# Antibody variants against a DUF1659 protein

A lone phenylalanine, flanked by aspartates and aliphatic side chains, marked the helical site considered here. It belonged to a DUF1659 domain-containing protein from Enterococcaceae, and the binder was an antibody Fv. All structures and outcomes were computed predictions, unchecked by experiment.

The target, possibly one domain of the protein: MEKIFDSKKSILTFKAVGDDKPRKQTLANLKESATDENILDLGDIFDSLAPKDEPLERLSIVNTHHYDM

The starting design: VH: EVQLVQSGAEVKKPGASVKVSCKASGYDFDKGGIHWVRQAPGQGLEWIGGIRPKYGRTKYRQKFQGRVTMTADTSTSTVYMELSSLRSEDTAVYYCARLFVGLEDDKSHRRFDVWGQGTLVTVSS VL: DVQVTQSPSSLSASVGDRVTITCRSSQSLSVNPLLSSLSWYLHKPGKAPQLLIYEVSTRASGVPDRFSGSGSGTDFTLTISSLQPEDFATYYCMQLEGKKATFGQGTKVEIK

Backbone model:
Amino acid sequence: MEKIFDSKKSILTFKAVGDDKPRKQTLANLKESATDENILDLGDIFDSLAPKDEPLERLSIVNTHHYDM
Amino acid sequence: EVQLVQSGAEVKKPGASVKVSCKASGYDFDKGGIHWVRQAPGQGLEWIGGIRPKYGRTKYRQKFQGRVTMTADTSTSTVYMELSSLRSEDTAVYYCARLFVGLEDDKSHRRFDVWGQGTLVTVSS
Amino acid sequence: DVQVTQSPSSLSASVGDRVTITCRSSQSLSVNPLLSSLSWYLHKPGKAPQLLIYEVSTRASGVPDRFSGSGSGTDFTLTISSLQPEDFATYYCMQLEGKKATFGQGTKVEIK
């Protein structure tokens, strides 16, 4: 029984302004081989495009796998 | 006008360190990054590494890991590259360059669009 | 680590000639230009490098129409359609992967 890769994505959460919900940006369809360092580099790129008062606050990495039973 | 202005030429002995500065003006210093590229006599361009001044996040070519340190001073909009344990092979012209990150026609693009004038570092006994 | 190889290492050509320089990478570009890109630079003695082409085929501002870039995957080409006297220089391709840059070894273009 093998663990089967489904998807890898990253969720970038930016600092909220006032009472607004934090803005999120999803980086979908990452290769299984993408390293944490590669994904953090992408986070820095997106933070460089962000407004000064909404910097990148959190980067989450989501891996999804399944087993065929 | 976007400009990168580097510190002047340096002459060093083997085993010493050199610290080259790159002062940025005309753009938001927190955007993109500043990267360093050198050219030794008779050689091509060689990437050394880069820094994003916001948070001081760095990336170095493996060859230089342990010998190079890049820092940024946001109050003066200046990046520094320090190379230690100098050898004669480190004799080169050192350039800083801006890695531009931005939107053009709804597309994100990255490129080395602005370069400093270069700093000659000579390592000799 | 990405390796980038240019061909030829040097060439001689006459004014008006079509010049083609190739760049081959050990690692394919991602379809997302934020993840990876391929650019071309011109370097003359005593001057800083100058951006010619970015994102494979986009000319930088002020770059004449005689310069064009093409390619995909691992194989890329810079073409100068009609060589001018001011075009003698060394040309570099550069592959950007995340925050890491890799330059080709350069192609020196000499005017006969």

Numbering ran sequentially along each chain. Antibody residues are labelled heavy or light, and all others are the target's.

1. The first mutant combined heavy Arg52Ile and Arg57Tyr in CDR-H2. The starting design had no reliable placement on the target, so neither arginine had assignable contacts. Against that baseline, the pair lowered predicted affinity. The mutant could not be placed either, leaving the loss unexplained, and the start remained the current lead.

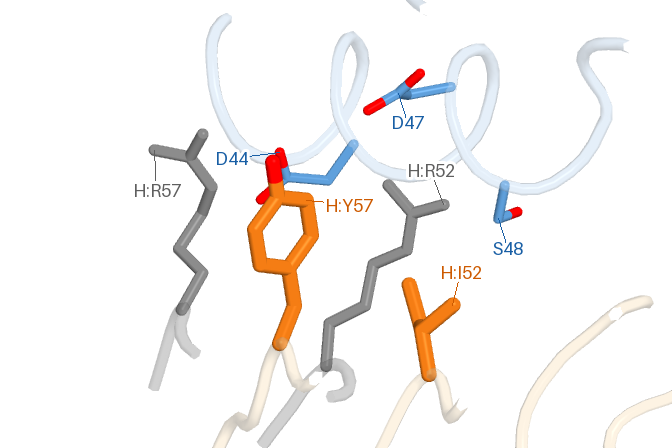
Heavy Arg52Ile and Arg57Tyr near target Asp44, Asp47 and Ser48, with old side chains gray, new ones orange and target residues blue. The close-ups each come from a single predicted structure, whose polar contacts are dashed; the description keeps to bonds found in a majority of the models.

2. Heavy Arg110Ile replaced a CDR-H3 arginine whose partners were likewise unknown. It appeared to have essentially no effect on predicted binding. The pose stayed uncertain, and the arginine was retained.

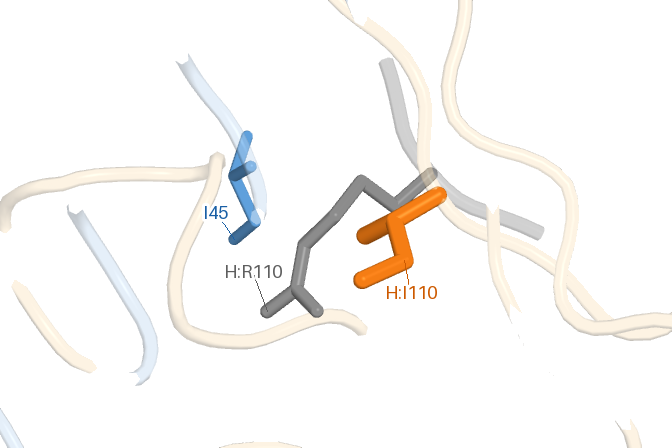
Heavy Arg110Ile near target Ile45.

3. Heavy Gly32Thr and Gly102Ile added side chains in CDR-H1 and CDR-H3, again without known partners. The computed result was approximate parity with the current lead. No dependable pose emerged, and neither substitution was kept.

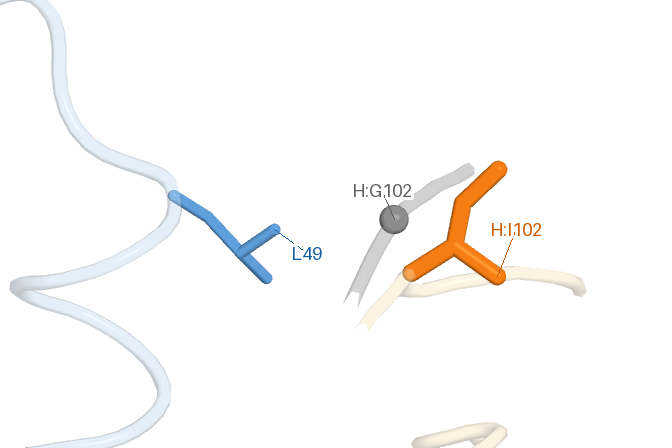
Heavy Gly102Ile near target Leu49.

4. Light Val31Trp put a large aromatic group in CDR-L1, where valine had no assignable contacts. It yielded a far tighter predicted binder, which became the current lead. The antibody now had a credible pose, with the tryptophan against target Lys31 and Asn38. Its broad ring may have helped seat the loop.

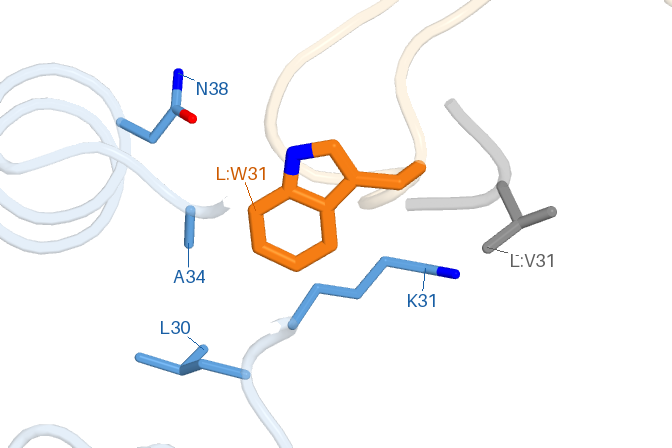
Light Val31Trp near target Leu30, Lys31, Ala34 and Asn38, with the earlier binder superimposed on the mutant's pose.

5. Light Leu35Met altered a CDR-L1 leucine nestled against target Asn38, Asp41 and Leu42. The change seemed to hurt predicted binding badly. The pose became uncertain again, suggesting that flexible methionine could not reproduce the branched leucine's fit.

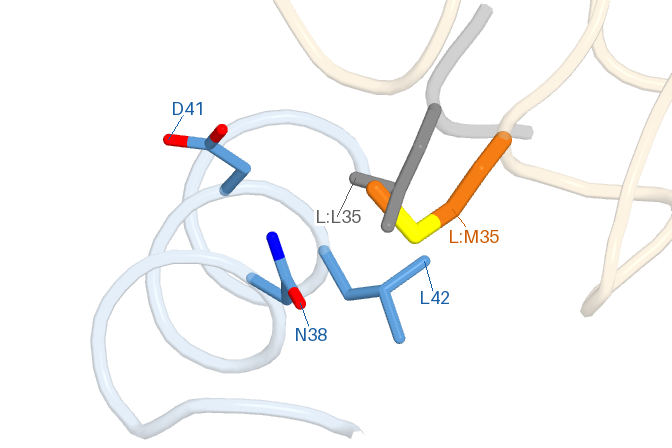
Light Leu35Met beside target Asn38, Asp41 and Leu42.

6. Heavy Val101Leu lengthened a CDR-H3 side chain that touched target Ile45, Ser48 and Leu49. Relative to the current lead, it lowered expected affinity. Leucine kept only Ser48, and heavy Gly32 and Arg52 each lost a contact, although light Lys99 gained a salt bridge to Asp41. Compact valine probably fitted this hydrophobic patch better.

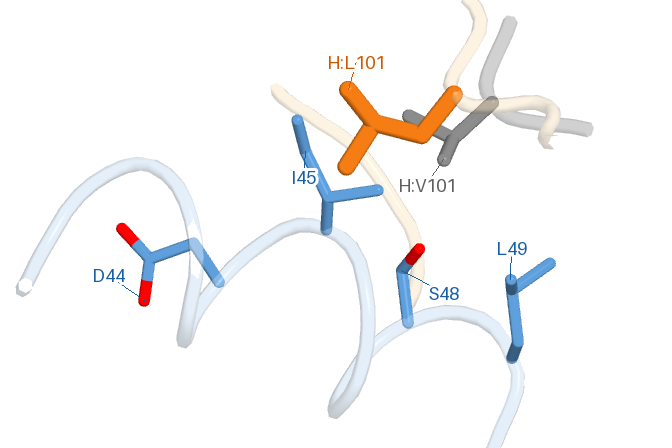
Heavy Val101Leu beside target Asp44, Ile45, Ser48 and Leu49.

7. Heavy Asp30Leu and His109Ile came with light Val56Ala. Only the CDR-H1 aspartate had a steady partner, forming a salt bridge with target Lys52. The combination appeared to impair modelled binding. None of the new residues made lasting contact, and hydrogen bonds from heavy Gly32 to Ser48 and heavy Tyr55 to Asp47 disappeared. Losing the charge pair may have contributed, but this mutant did not isolate it.

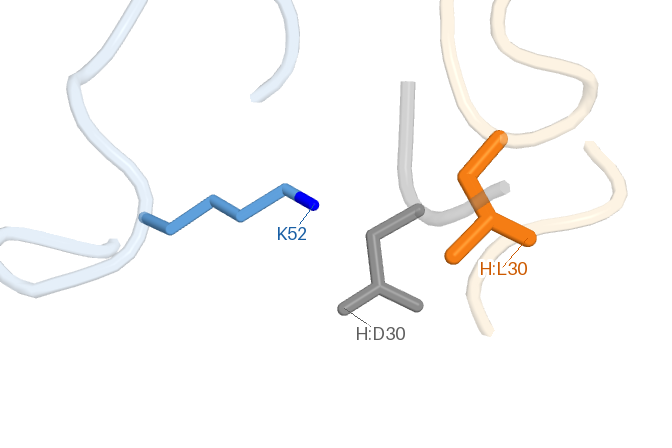
Heavy Asp30Leu near target Lys52.

8. Heavy Gly102Val and Ser108Thr in CDR-H3 accompanied light Leu34Asn in CDR-L1. The glycine had grazed target Leu49, the serine had grazed Ile45, and the leucine had rested on Leu42 and Phe46. Predicted binding came out about level with the current lead, which was retained. Valine still only brushed Leu49, threonine lay against Ile45 and Phe46, and asparagine kept Phe46 alone. Gains, including a salt bridge from light Lys100 to Glu37, may have offset losses.

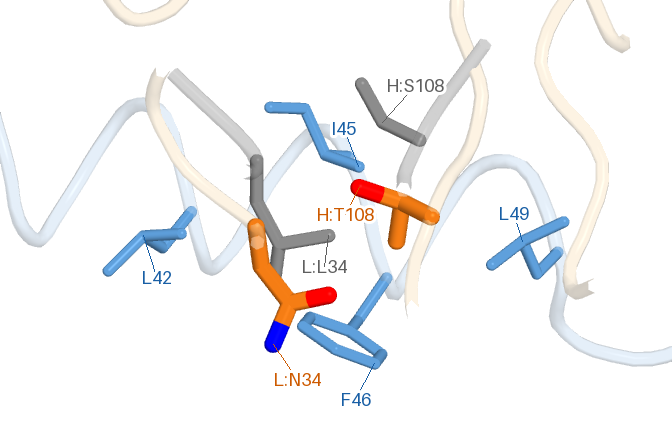
Light Leu34Asn and heavy Ser108Thr around target Leu42, Ile45, Phe46 and Leu49.

9. Light Gly98Ala added a methyl group in CDR-L3, where glycine only skimmed target Asp41. It yielded a far looser predicted binder, with no trustworthy pose. The loop may have needed a backbone shape that glycine adopts most easily.

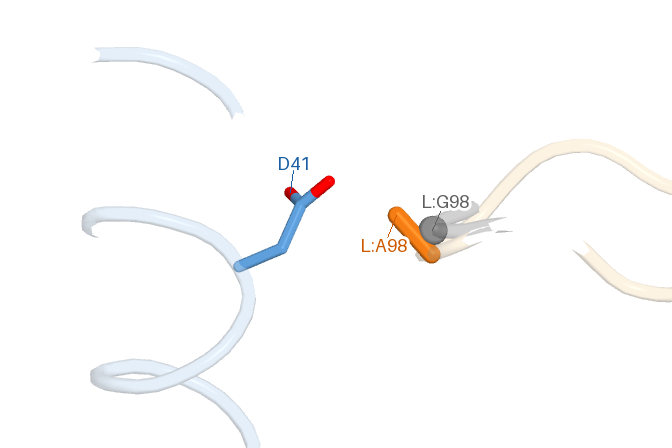
Light Gly98Ala near target Asp41, with the mutant superimposed on the earlier design's pose.

10. Light Gly98Asn placed a polar side chain at that same position beside Asp41. The change seemed to hurt computed binding. Asparagine hydrogen-bonded to target Asn38 and light Lys99 settled against Asp41, while heavy Arg52 lost its packing with Asp47. The added bond apparently did not repay the loss of glycine.

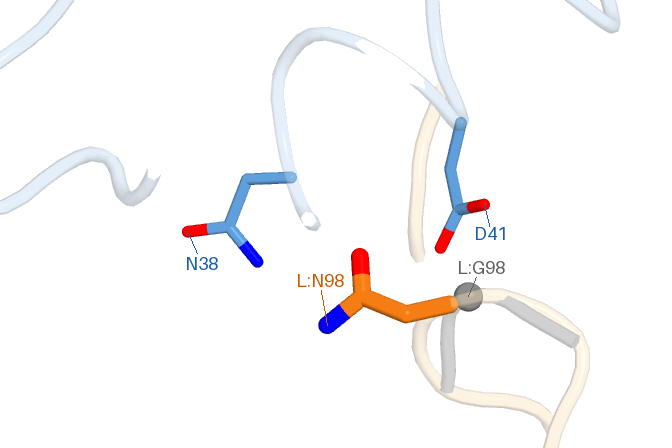
Light Gly98Asn near target Asn38 and Asp41.

11. Heavy Asp30Thr changed just the aspartate that paired with target Lys52. With the current lead as the baseline, it lowered predicted affinity. Neutral threonine scarcely reached the lysine, supporting the inference that negative charge was useful here.

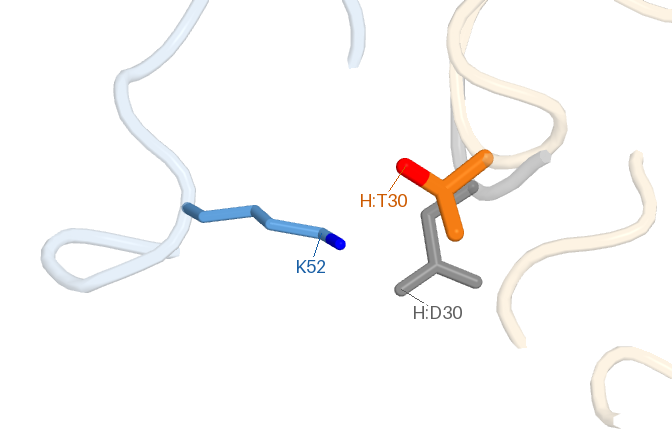
Heavy Asp30Thr near target Lys52.

12. Light Lys99Asn shortened a CDR-L3 residue that lay against target Asp44 in a salt bridge. It appeared to improve predicted binding and was carried forward. Asparagine sat against Asp41, hydrogen-bonding through both backbone and side chain, while heavy Leu103 gained contact with Phe46. These short-range bonds may have been worth more than a flexible lysine's charge pair.

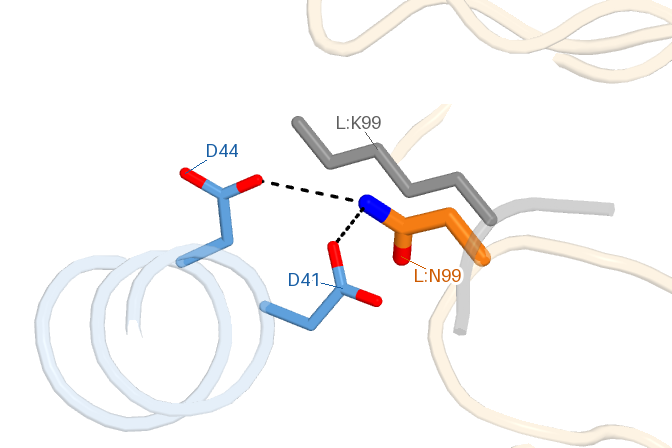
Light Lys99Asn beside target Asp41 and Asp44.

13. Heavy Tyr55Phe removed the hydroxyl from a CDR-H2 tyrosine that both leaned on and hydrogen-bonded to target Asp47. The modelled result was near parity with the current lead, so tyrosine stayed. Phenylalanine preserved the packing, suggesting that the hydrogen bond added little.

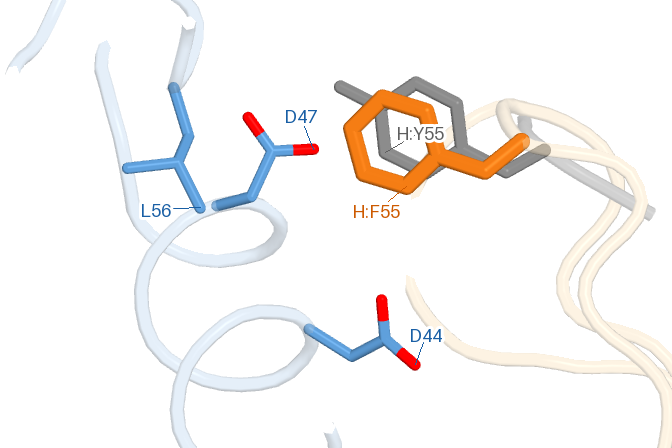
Heavy Tyr55Phe near target Asp44, Asp47 and Leu56.

14. Heavy Tyr55Arg and Arg57His were combined with light Leu35Phe. The tyrosine had engaged target Asp47, and the leucine Asn38, Asp41 and Leu42. The arginine had touched Leu40 and formed salt bridges with Glu37, Asp41 and Asp44. Together the substitutions yielded a looser predicted binder. The new arginine paired with Asp47 and bonded to the Leu56 backbone, but histidine reached only Asp44, phenylalanine lost Asp41, and other contacts with Ile45 and Ser48 fell away. Giving up the salt-bridge network was a plausible cause, though no substitution could be singled out.

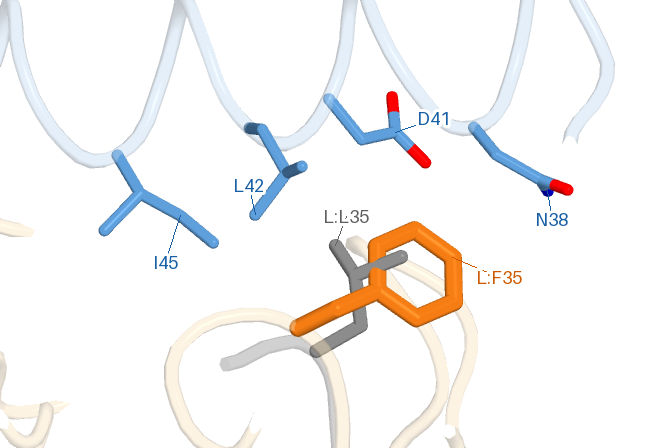
Light Leu35Phe beside target Asn38, Asp41, Leu42 and Ile45.

15. Heavy Arg52Thr replaced an arginine that formed salt bridges with target Asp44 and Asp47 and a hydrogen bond with Ser48. The change seemed to hurt expected binding. Threonine engaged only Asp44, and heavy Leu103 lost Phe46, although heavy Lys31 gained a bond to the Asp47 backbone. Spanning both aspartates probably required a long, positive side chain.

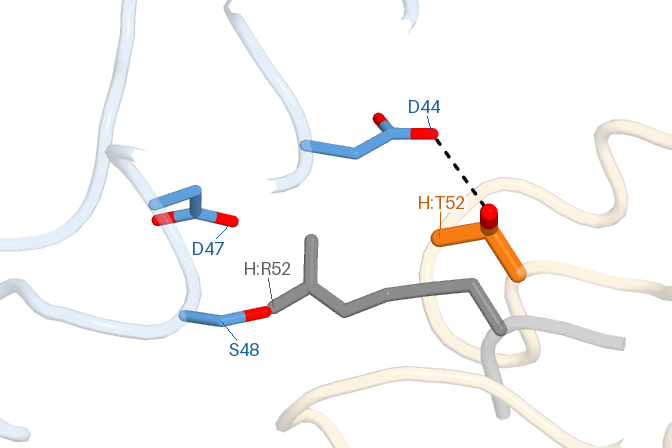
Heavy Arg52Thr beside target Asp44, Asp47 and Ser48.

16. Heavy Ser108Val came with light Trp31Val and Thr58Asn. In the current lead, the serine and the CDR-L2 threonine had no stable partners, and the tryptophan now only brushed target Lys31 and Asn38. The trio raised predicted affinity, and all three were carried forward. Heavy Val108 covered Ile45 and Leu49, light Val31 met Ser33, Ala34 and Asn38, and light Asn58 made no steady contact. The new packing may have outweighed contacts lost by heavy Leu103 and Arg52, but individual credit could not be assigned. In this setting, the pose no longer depended on tryptophan.

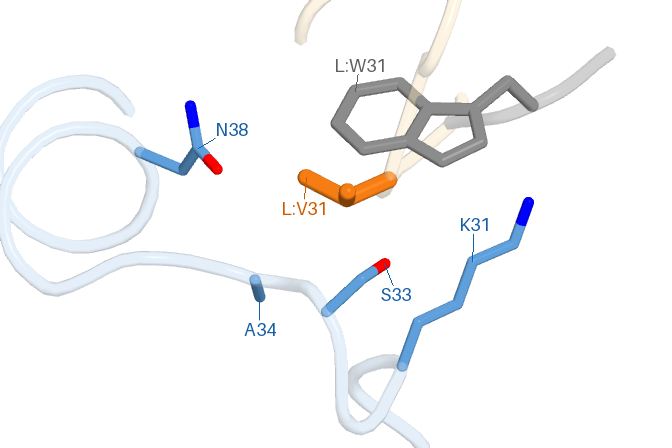
Light Trp31Val near target Lys31, Ser33, Ala34 and Asn38, with the earlier binder superimposed on the mutant's pose.

17. Light Gly98Lys introduced a positive charge where glycine made glancing contact with target Asp41. It appeared to impair predicted binding. Lysine lay against Asn38 without forming a salt bridge, while light Asn99, heavy Tyr55 and heavy Arg57 each lost an interaction. Because little alanine had also fared poorly, backbone geometry seemed a likelier explanation than bulk alone.

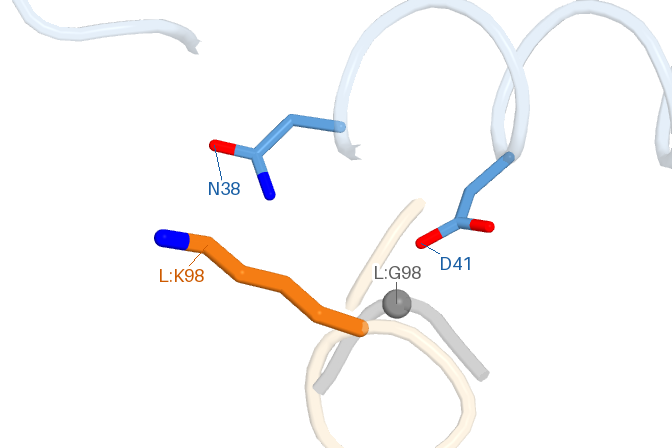
Light Gly98Lys near target Asn38 and Asp41.

18. Heavy Gly32Tyr was paired with heavy Lys54Arg. The glycine's backbone had hydrogen-bonded to target Ser48, and the CDR-H2 lysine had formed a salt bridge with Asp47. The computed result was a gain in binding over the current lead, and both were kept. Tyrosine rested on Ser48, while arginine preserved the salt bridge and reached Pro55. Heavy Lys31 and Arg52 gained hydrogen bonds to Ser48, as did heavy Tyr55 to the Leu56 backbone. The pair probably extended the fit around the helix's end, though their contributions were not separated.

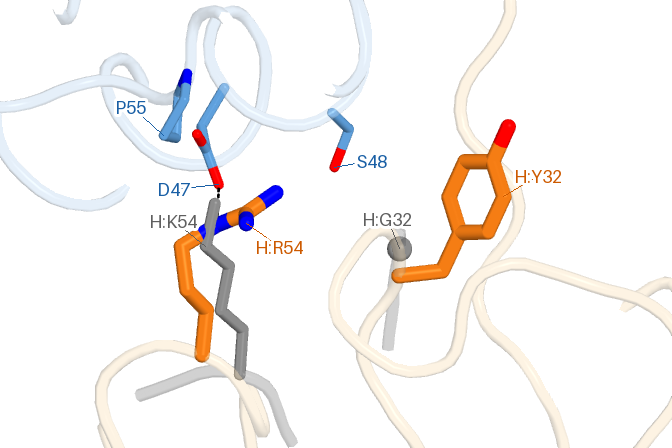
Heavy Lys54Arg and Gly32Tyr around target Asp47, Ser48 and Pro55.

That mutant was the best overall, with a confidently modelled interface and far better predicted binding than the start. It carried heavy Gly32Tyr, Lys54Arg and Ser108Val, plus light Thr58Asn and Lys99Asn, with light position 31 back at valine.

Its sequence: VH: EVQLVQSGAEVKKPGASVKVSCKASGYDFDKYGIHWVRQAPGQGLEWIGGIRPRYGRTKYRQKFQGRVTMTADTSTSTVYMELSSLRSEDTAVYYCARLFVGLEDDKVHRRFDVWGQGTLVTVSS VL: DVQVTQSPSSLSASVGDRVTITCRSSQSLSVNPLLSSLSWYLHKPGKAPQLLIYEVSNRASGVPDRFSGSGSGTDFTLTISSLQPEDFATYYCMQLEGNKATFGQGTKVEIK

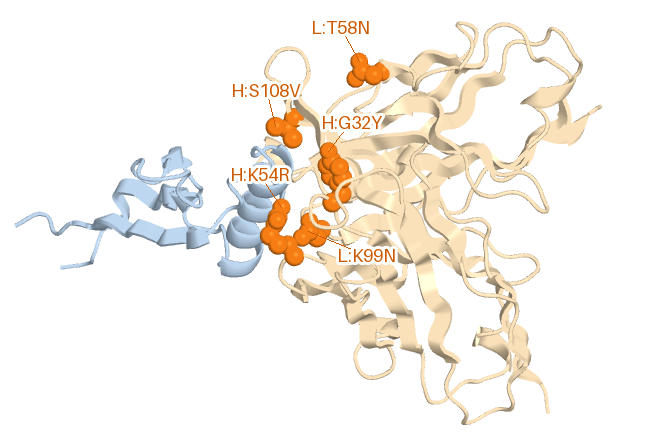
The whole final complex, with the target pale blue, the binder pale orange and side chains differing from the start as orange spheres.

So what did this target want? Along its acidic stripe of Glu37, Asp41, Asp44 and Asp47, the predictions favored long, positive side chains, supplied by heavy Arg52, Arg54, Arg57 and Lys59. Charge was not always preferred, since hydrogen-bonding asparagine outranked lysine at light 99. Either tyrosine or phenylalanine served at heavy 55, while heavy Lys31 and Tyr32 met Ser48.

Over the hydrophobic stripe of Leu42, Ile45, Phe46 and Leu49, the predictions favored branched aliphatic residues: light Leu34 and Leu35, and heavy Val101 and Val108. Light 31 could be tryptophan or valine, depending on the rest of the design. The models argued against shortening the CDR-H2 arginines, neutralizing heavy Asp30 near target Lys52, or giving light Gly98 a side chain. They also disfavored two seemingly mild choices, methionine at light 35 and leucine at heavy 101.